# Side-chain changes at the interface of a minibinder and ribonuclease Z

The target was ribonuclease Z from Flavobacterium, possibly a single domain of it: MKVEAHGHTNILKDTQGDLTAFIMKVSHEHKSFSDKNLVVDLSAHQSLTKKHLIEFTPLCRMHSKGKKSFVIVCENVNFTEMPKELVVVPTRQEALDLIEMDEIERDLGF

The starting design was a minibinder of 93 residues: GKIEEIMIEAAGELIRRMFYRFFIFSGNMSFIREIKKKLENKSDEEKKEILNFLYEMLIKLFKHEKFVKFLKRNPKKAEKIKEFVEYLEKELQ

A model of the two together, with the target as the first chain:
């Protein structure tokens, strides 16, 4: 797992290809990430489906309790087919843009 | 009261989804087209109430320094927001 800090956001990249192990590791270490927005970068994976991404739901719920954004980067998945809790975008730049808007909305009380 | 709170929540959700579409699906799709589709089954009075709420929320965003800086870094998104403001002003005349 690679961790990159971008201001109020950590970008977590799965480098091993085992999503279950990746989710377990992030969940176990979550206290280390709870103070920042999270981007989960799955761009190295080519064949992910809705079923794979739904496994992130418990981690997403845990992170959202701290009122920080949780965004998944994954290409070739239909964003509109995800549960409302799971925000999936195709690129890191879109994830960072979305998080910036989330922070502005939180500042304004939306 | 409670009606105002329900309308704020509904319009807030609509704007949040539209901003997600603005940033995620920014290719050839227009904000104005998306809004017209979302409102096509609403009465003219309902459309004006929702559009006015959106306009007031945009005014609040433009007063926020971080939003203005975001638009300066993203001129294509700024142009889309300008088109949207022009649409709202026409509809609310």
């Amino acid at each position: 797992m690679k961790v990159e800090a971008h201001g109020h956001t950590n970008i977590l990249k799965d480098t091993q290809g085992d999503l279950t192990a990746f989710i377990m590791k992030v969940s176990h270490e979550h206290k280390s990430f709870s103070d920042k927005n999270l981007v989960v970068d799955l761009s190295a994976h080519q064949s992910l489906t809705k079923k794979h991404l739904i496994e992130f739901t418990p981690l997403c719920r845990m992170h959202s309790k701290g009122k920080k954004s949780f965004v998944i980067v994954c290409e070739n998945v239909n964003f509109t087919e995800m549960p409302k809790e799971l925000v999936v975008v195709p690129t890191r730049q879109e994830a960072l843009d979305l998080i910036e808007m989330d922070e502005i909305e939180r500042d304004l009380g939306f | 009261g409670k009606i105002e709170e329900i309308m704020i929540e509904a319009a807030g959700e609509l704007i949040r989804r539209m901003f997600y579409r603005f940033f995620i699906f920014s290719g050839n799709m227009s904000f104005i087209r998306e809004i017209k589709k979302k409102l096509e089954n609403k009465s003219d009075e309902e459309k004006k109430e929702i559009l006015n709420f959106l306009y007031e929320m945009l005014i609040k965003l433009f007063k926020h320094e971080k939003f203005v800086k975001f638009l300066k870094r993203n001129p294509k998104k700024a142009e889309k927001i300008k088109e949207f403001v022009e649409y709202l002003e026409k509809e609310l005349q």

The site centred on the target's C-terminal helix, where hydrophobic L98, M101, I104 and L108 lay among acidic E94, D97, E100, E103, E105 and D107. Target F110 followed this helix, and F79, the strand from V87 to V89, and P90 lay alongside. All structures and effects on binding described here came from a predictive model, and none from laboratory measurement. Each candidate was made from the running best, initially the starting design, and compared with it.

## The margins of the site and binder helix 4

The first candidate carried I24M, in binder helix 1, and its complex was predicted to form about as readily as before. The isoleucine had only grazed target E94, whereas the longer, flexible methionine rested against target M101. This hydrophobic contact brought no evident gain, and the starting design was retained.

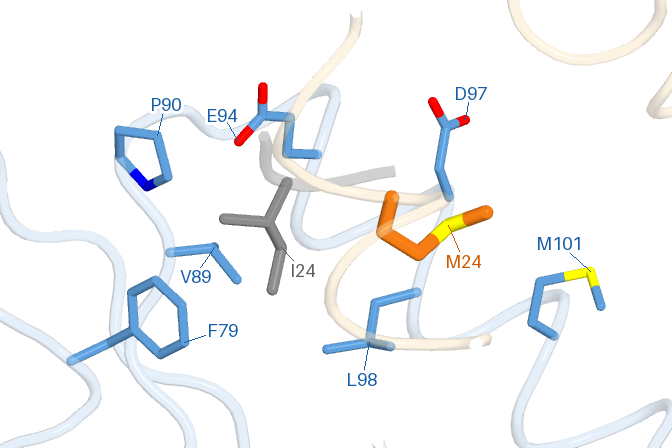
The I24M change near target V89, E94 and M101, with the old side chain gray, the new one orange and target residues blue. In every panel, a dashed line is a polar contact in that particular model; the text counts only contacts that most of the models share.

The candidate combining S30R and N74D was predicted to perform worse than the running best. Binder S30, in helix 2, had made no lasting contact, and N74, in a loop, had brushed target D97. An aspartate there might have repelled D97, but the model could not place the variant reliably, and neither change was tested alone.

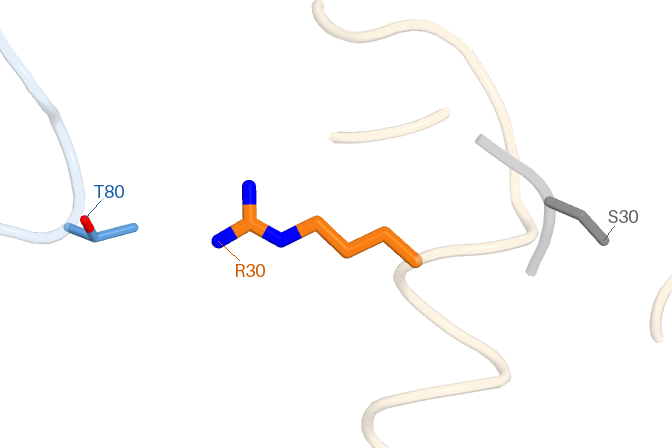
S30R near target T80, with the variant overlaid on the earlier design's pose.

In the model, R73I with N74Q appeared to leave the binder worse at binding the target. Binder R73, in helix 4, had formed a salt bridge with target E100, which isoleucine could not reproduce, while glutamine lengthened the side chain beside target D97. The binding arrangement became uncertain, and either change could have been responsible.

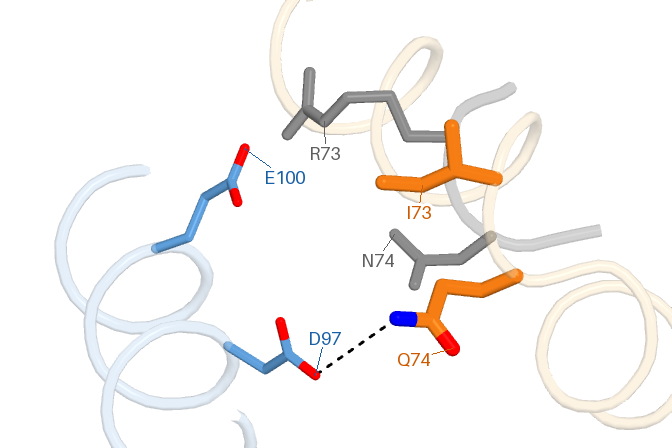
R73I and N74Q beside target D97 and E100.

After I24K and F67N, the binder was expected to bind far more loosely. Binder F67, in helix 4, had lain against target M101, a partner poorly suited to a small, polar asparagine. The lysine, meanwhile, put a charge near target V89 and P90. Either could have contributed, and no dependable model of the complex emerged.

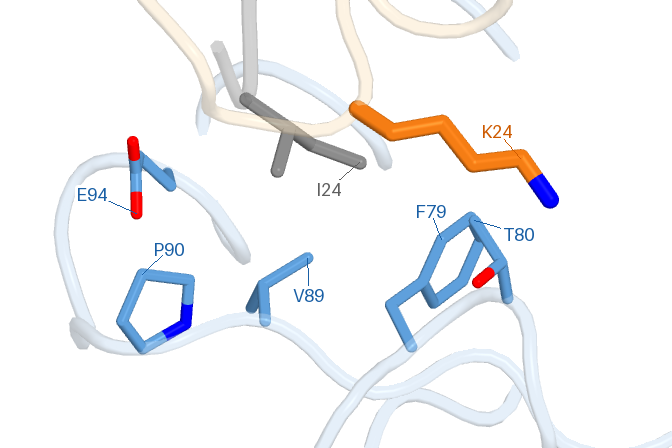
I24K near target F79, V89, P90 and E94, with the variant superimposed on the earlier pose.

With R73Y alone, the complex was predicted to form less readily. Tyrosine lacked the charge to pair with target E100, which may have mattered in the starting design. Without a reliable placement, however, the lost salt bridge could not be distinguished from an effect of the tyrosine itself.

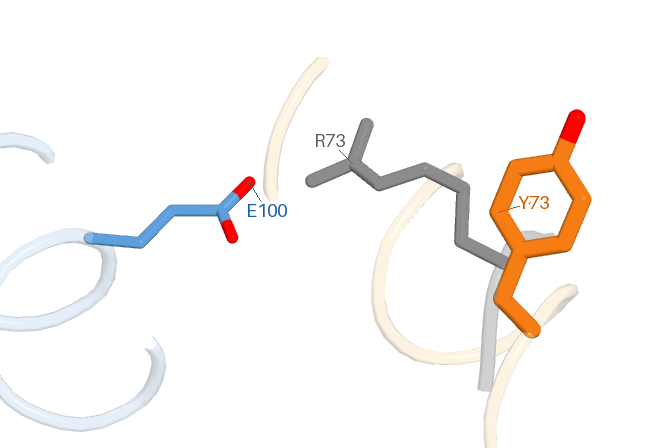
R73Y next to target E100.

The H64D and F67V candidate performed far worse than the running best in the prediction, and its position on the target was unresolved. Binder H64, in the loop before helix 4, had covered target I104 and L108. Aspartate brought a negative charge to these hydrophobic residues and near target D107, while valine offered target M101 much less surface than phenylalanine. Both were plausible liabilities.

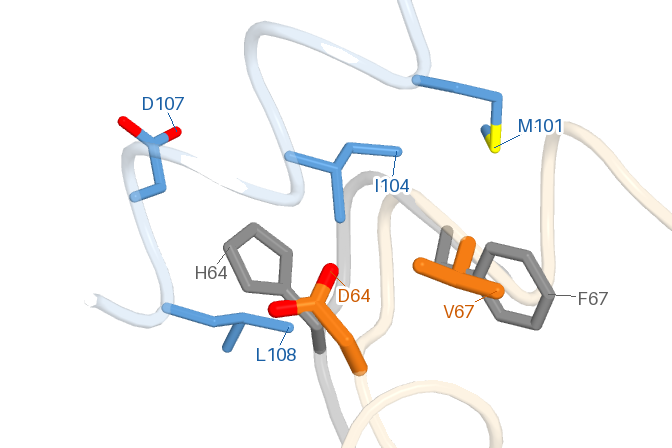
H64D and F67V with target M101, I104, D107 and L108.

Together, I24R, F67R and F70M appeared to leave the modelled binder far worse at binding. Binder F70 had rested on target D97 and M101, one helical turn from F67, so this candidate removed both rings from that part of helix 4 while adding two charges. No clear docking arrangement remained, and the loss could not be apportioned.

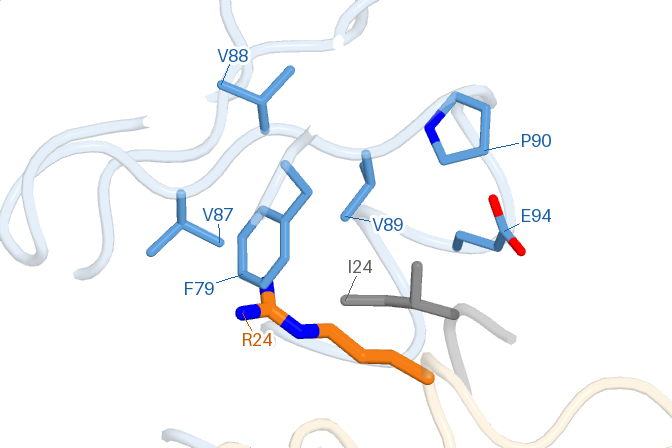
I24R near target F79, V87 to P90 and E94, with the variant overlaid on the earlier pose.

After F23N, in helix 1, the binder was predicted to bind more loosely. Binder F23 had no persistent target contact, and the variant could not be placed with confidence, so contacts did not explain the result. The ring may have supported the binder's fold or shielded the neighbouring interface. The starting design remained the running best.

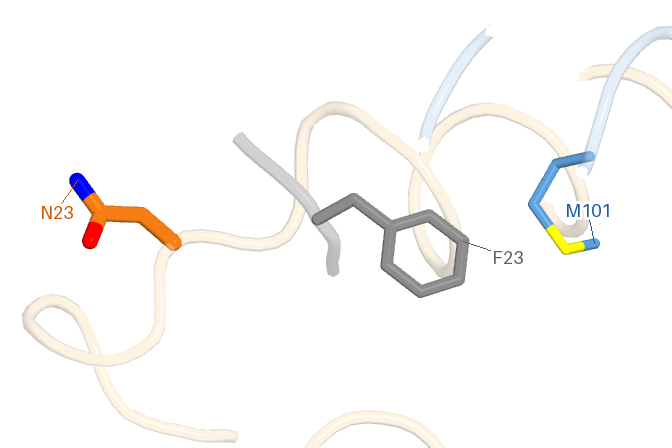
F23N near target M101, with the variant superimposed on the earlier pose.

## The face along the target's C-terminal helix

Upon G12L, R17Q and L61F, the complex was predicted to form more readily. In helix 1, L12 reached target F110 where glycine had made no steady contact, and Q17 gave up the arginine's slight touch on target K84. In helix 3, F61 kept the leucine's contacts with target L108 and F110 and extended to I104 and E105. Binder F23, I24 and K60 also settled against target D97, P90 and L108, respectively. Fuller hydrophobic packing was a reasonable explanation, although no single change could be credited. All three were carried forward.

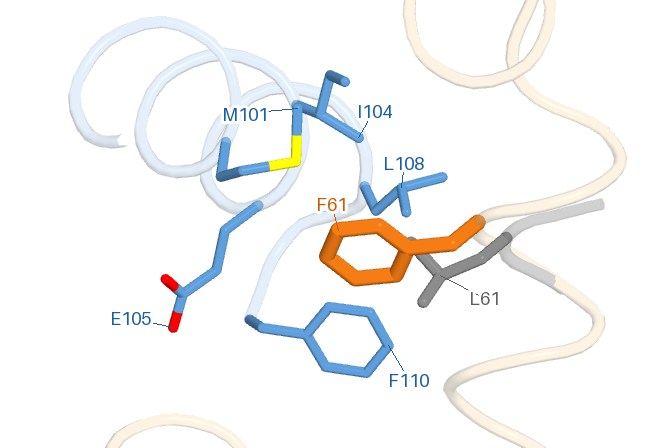
L61F among target M101, I104, E105, L108 and F110.

The F70M candidate was predicted to perform far worse than the new running best, and its placement was unreliable. Methionine preserved hydrophobicity at the position facing target D97 and M101, so the result suggested a need for the broad, rigid surface of the ring.

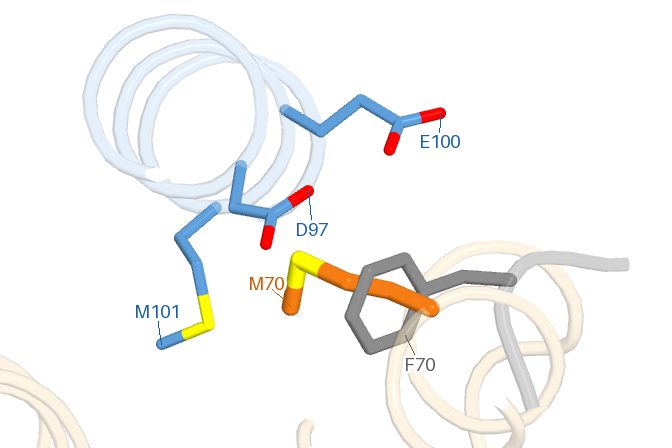
F70M beside target D97, E100 and M101.

In the model, R73F appeared to leave the binder no better or worse at binding. The salt bridge with target E100 disappeared and the phenylalanine found no steady partner, while binder K60 gained contact with target F110. The bridge thus seemed dispensable here. The contrast with R73Y might have reflected either the different side chain or the changes adopted since. R73 was retained.

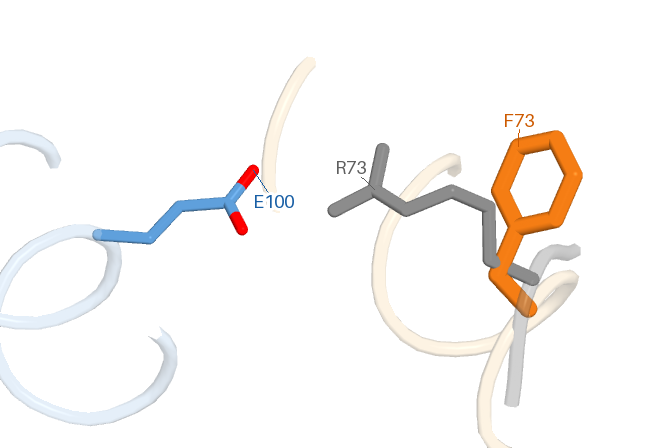
R73F next to target E100.

After F61Q, the binder was expected to bind far more loosely, and no trustworthy arrangement was obtained. Binder F61 had spanned target I104, E105, L108 and F110. A polar amide probably could not replace the ring on this largely hydrophobic patch, which leucine had also been able to occupy.

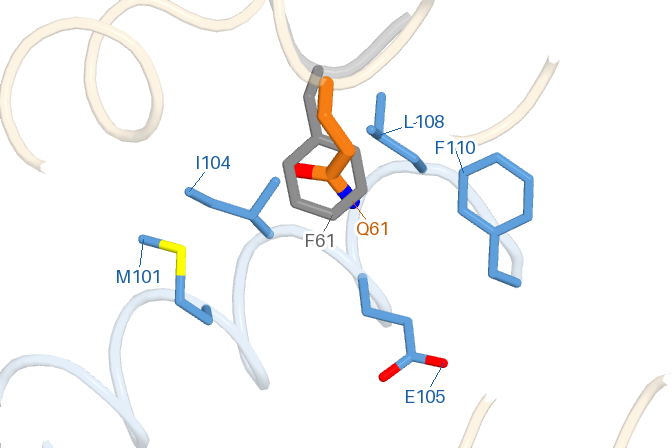
F61Q among target M101, I104, E105, L108 and F110.

## The target strand and the flanks of the helix

With Y20V, I24N and H64D, the complex was predicted to form less readily. In helix 1, V20 contacted target L98 but lost the tyrosine's hydrogen bond to the backbone of target V88. N24 merely grazed target V88, V89 and E94, where isoleucine had by then packed against F79, V89 and P90. D64 kept target I104 but lost the histidine's contact with L108 and its hydrogen bond to D107. Binder K60 also left target L108, while binder K66 gained a salt bridge with D107. The losses apparently outweighed the gains, though their individual shares were unknown.

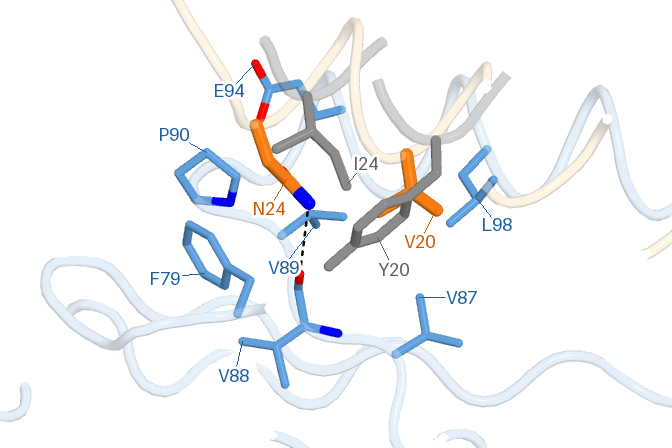
I24N and Y20V near target F79, V87 to P90, E94 and L98.

The K66R candidate was predicted to outperform the running best and replaced it. The lysine, in helix 4, had rested on target I104. Arginine kept that contact, lay along target E103 and formed salt bridges with both E100 and E103, probably because its broad guanidinium group could engage neighbouring carboxylates together. Elsewhere, binder Y20 gained contact with target L98, and binder I24 lost target P90.

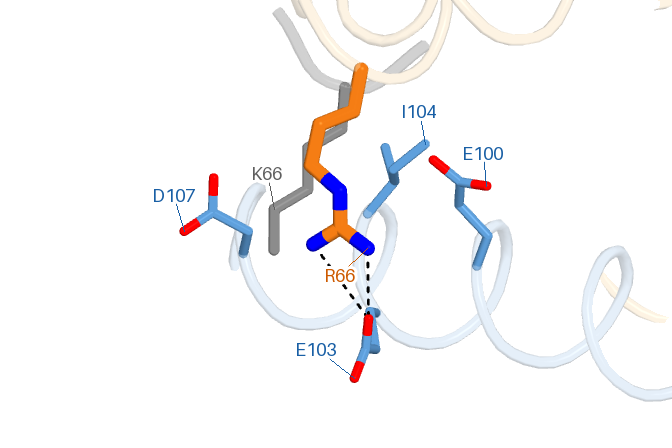
K66R with target E100, E103, I104 and D107.

In the model, F67H appeared to leave the binder far worse at binding, with no well-defined position on the target. The phenylalanine had covered target M101 and I104. Histidine retained a ring, but a smaller and more polar one. Every candidate that replaced F67 had fared much worse, and this isolated change pointed to a need for a large, nonpolar side chain.

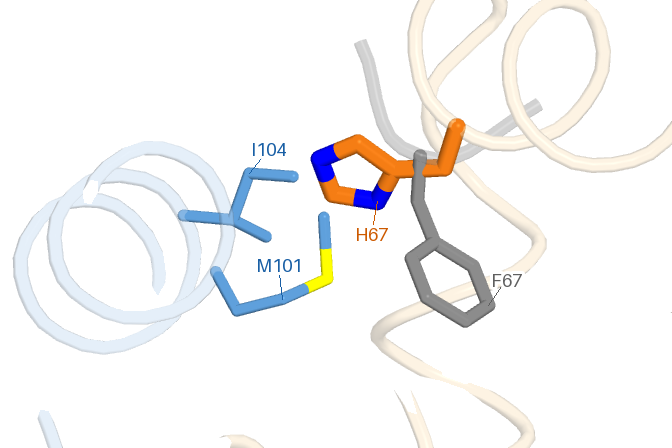
F67H near target M101 and I104, with the variant overlaid on the earlier pose.

After I8R and I24V, both in helix 1, the binder was predicted to bind more tightly. Binder I8 had made no steady contact, whereas R8 brushed target G109 and F110. V24 kept the isoleucine's contact with target V89 and added F79. Binder L12 also reached target E105, while Y20 lost target L98. Valine may have fitted better, or arginine may have suited the acidic C-terminal region, but their effects were not separated. Both were carried forward.

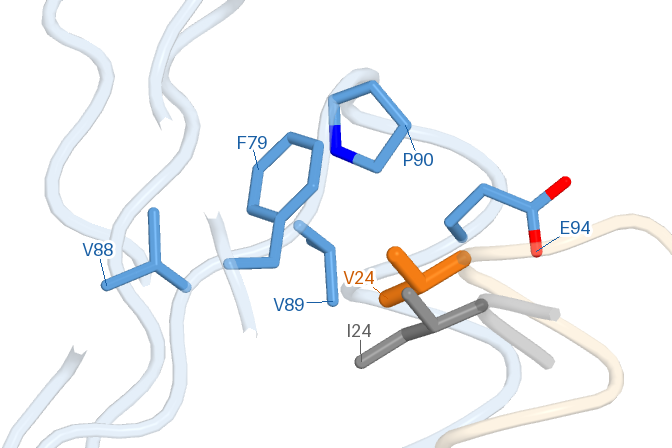
I24V among target F79, V88, V89, P90 and E94.

Upon N52E, in helix 3, the complex was predicted to form more readily, and the change was kept. Neither side chain had a steady target contact, so direct interaction did not explain the gain. Binder Y20 regained target L98, and binder F25 packed against target F79. Glutamate favours helices more than asparagine does and may have acted indirectly.

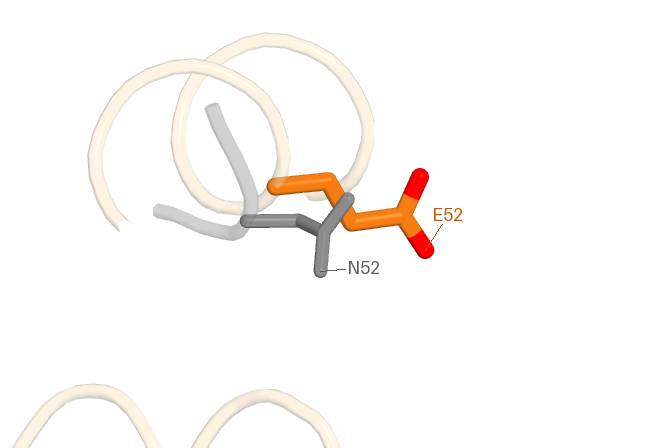
N52E, with no target residue close enough to be drawn.

## The interface as a whole

The best design overall carried I8R, G12L, R17Q, I24V, N52E, L61F and K66R. It was predicted to bind far better than the starting design, with a confidently modelled interface.

Its sequence was: GKIEEIMREAALELIRQMFYRFFVFSGNMSFIREIKKKLENKSDEEKKEILEFLYEMLIKFFKHERFVKFLKRNPKKAEKIKEFVEYLEKELQ

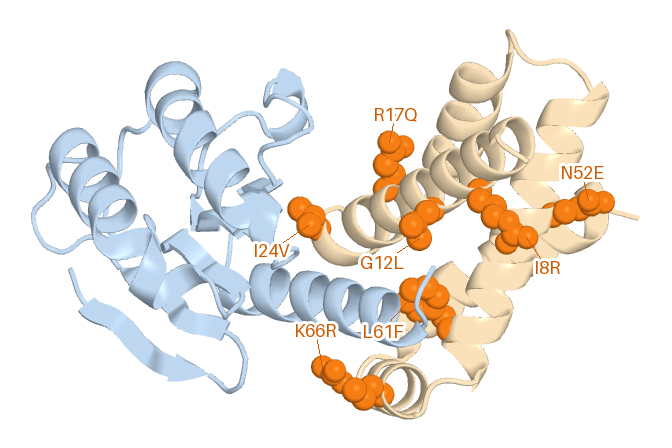
The final complex, with the target pale blue, the binder pale orange and side chains that differ from the start as orange spheres.

The predictions favoured large hydrophobic side chains along the target's C-terminal helix. The clearest cases were binder F67 against target M101 and I104, F70 against D97 and M101, and F61 against I104, E105, L108 and F110. At binder position 23, phenylalanine was also favoured over asparagine, and it finally covered target D97, L98 and M101. Binder F19 joined it on M101, while L12, M57 and K60 met target F110.

Beside the helix, the preferred design used Y20 to hydrogen-bond to the backbone of target V88, a nonpolar residue at position 24 against V89, and F25 against F79. Binder H64 combined packing with a hydrogen bond to target D107, although it was never changed alone.

At the acidic margins, the predictions favoured arginine over lysine at binder position 66, facing target E100 and E103. Binder R16 and K77 paired with target E105 and D97 but went untested, and the R73 salt bridge was dispensable in one background. The predictions argued most strongly against polar side chains at binder positions 61 and 67, and against exchanging the ring at position 70 even for hydrophobic methionine.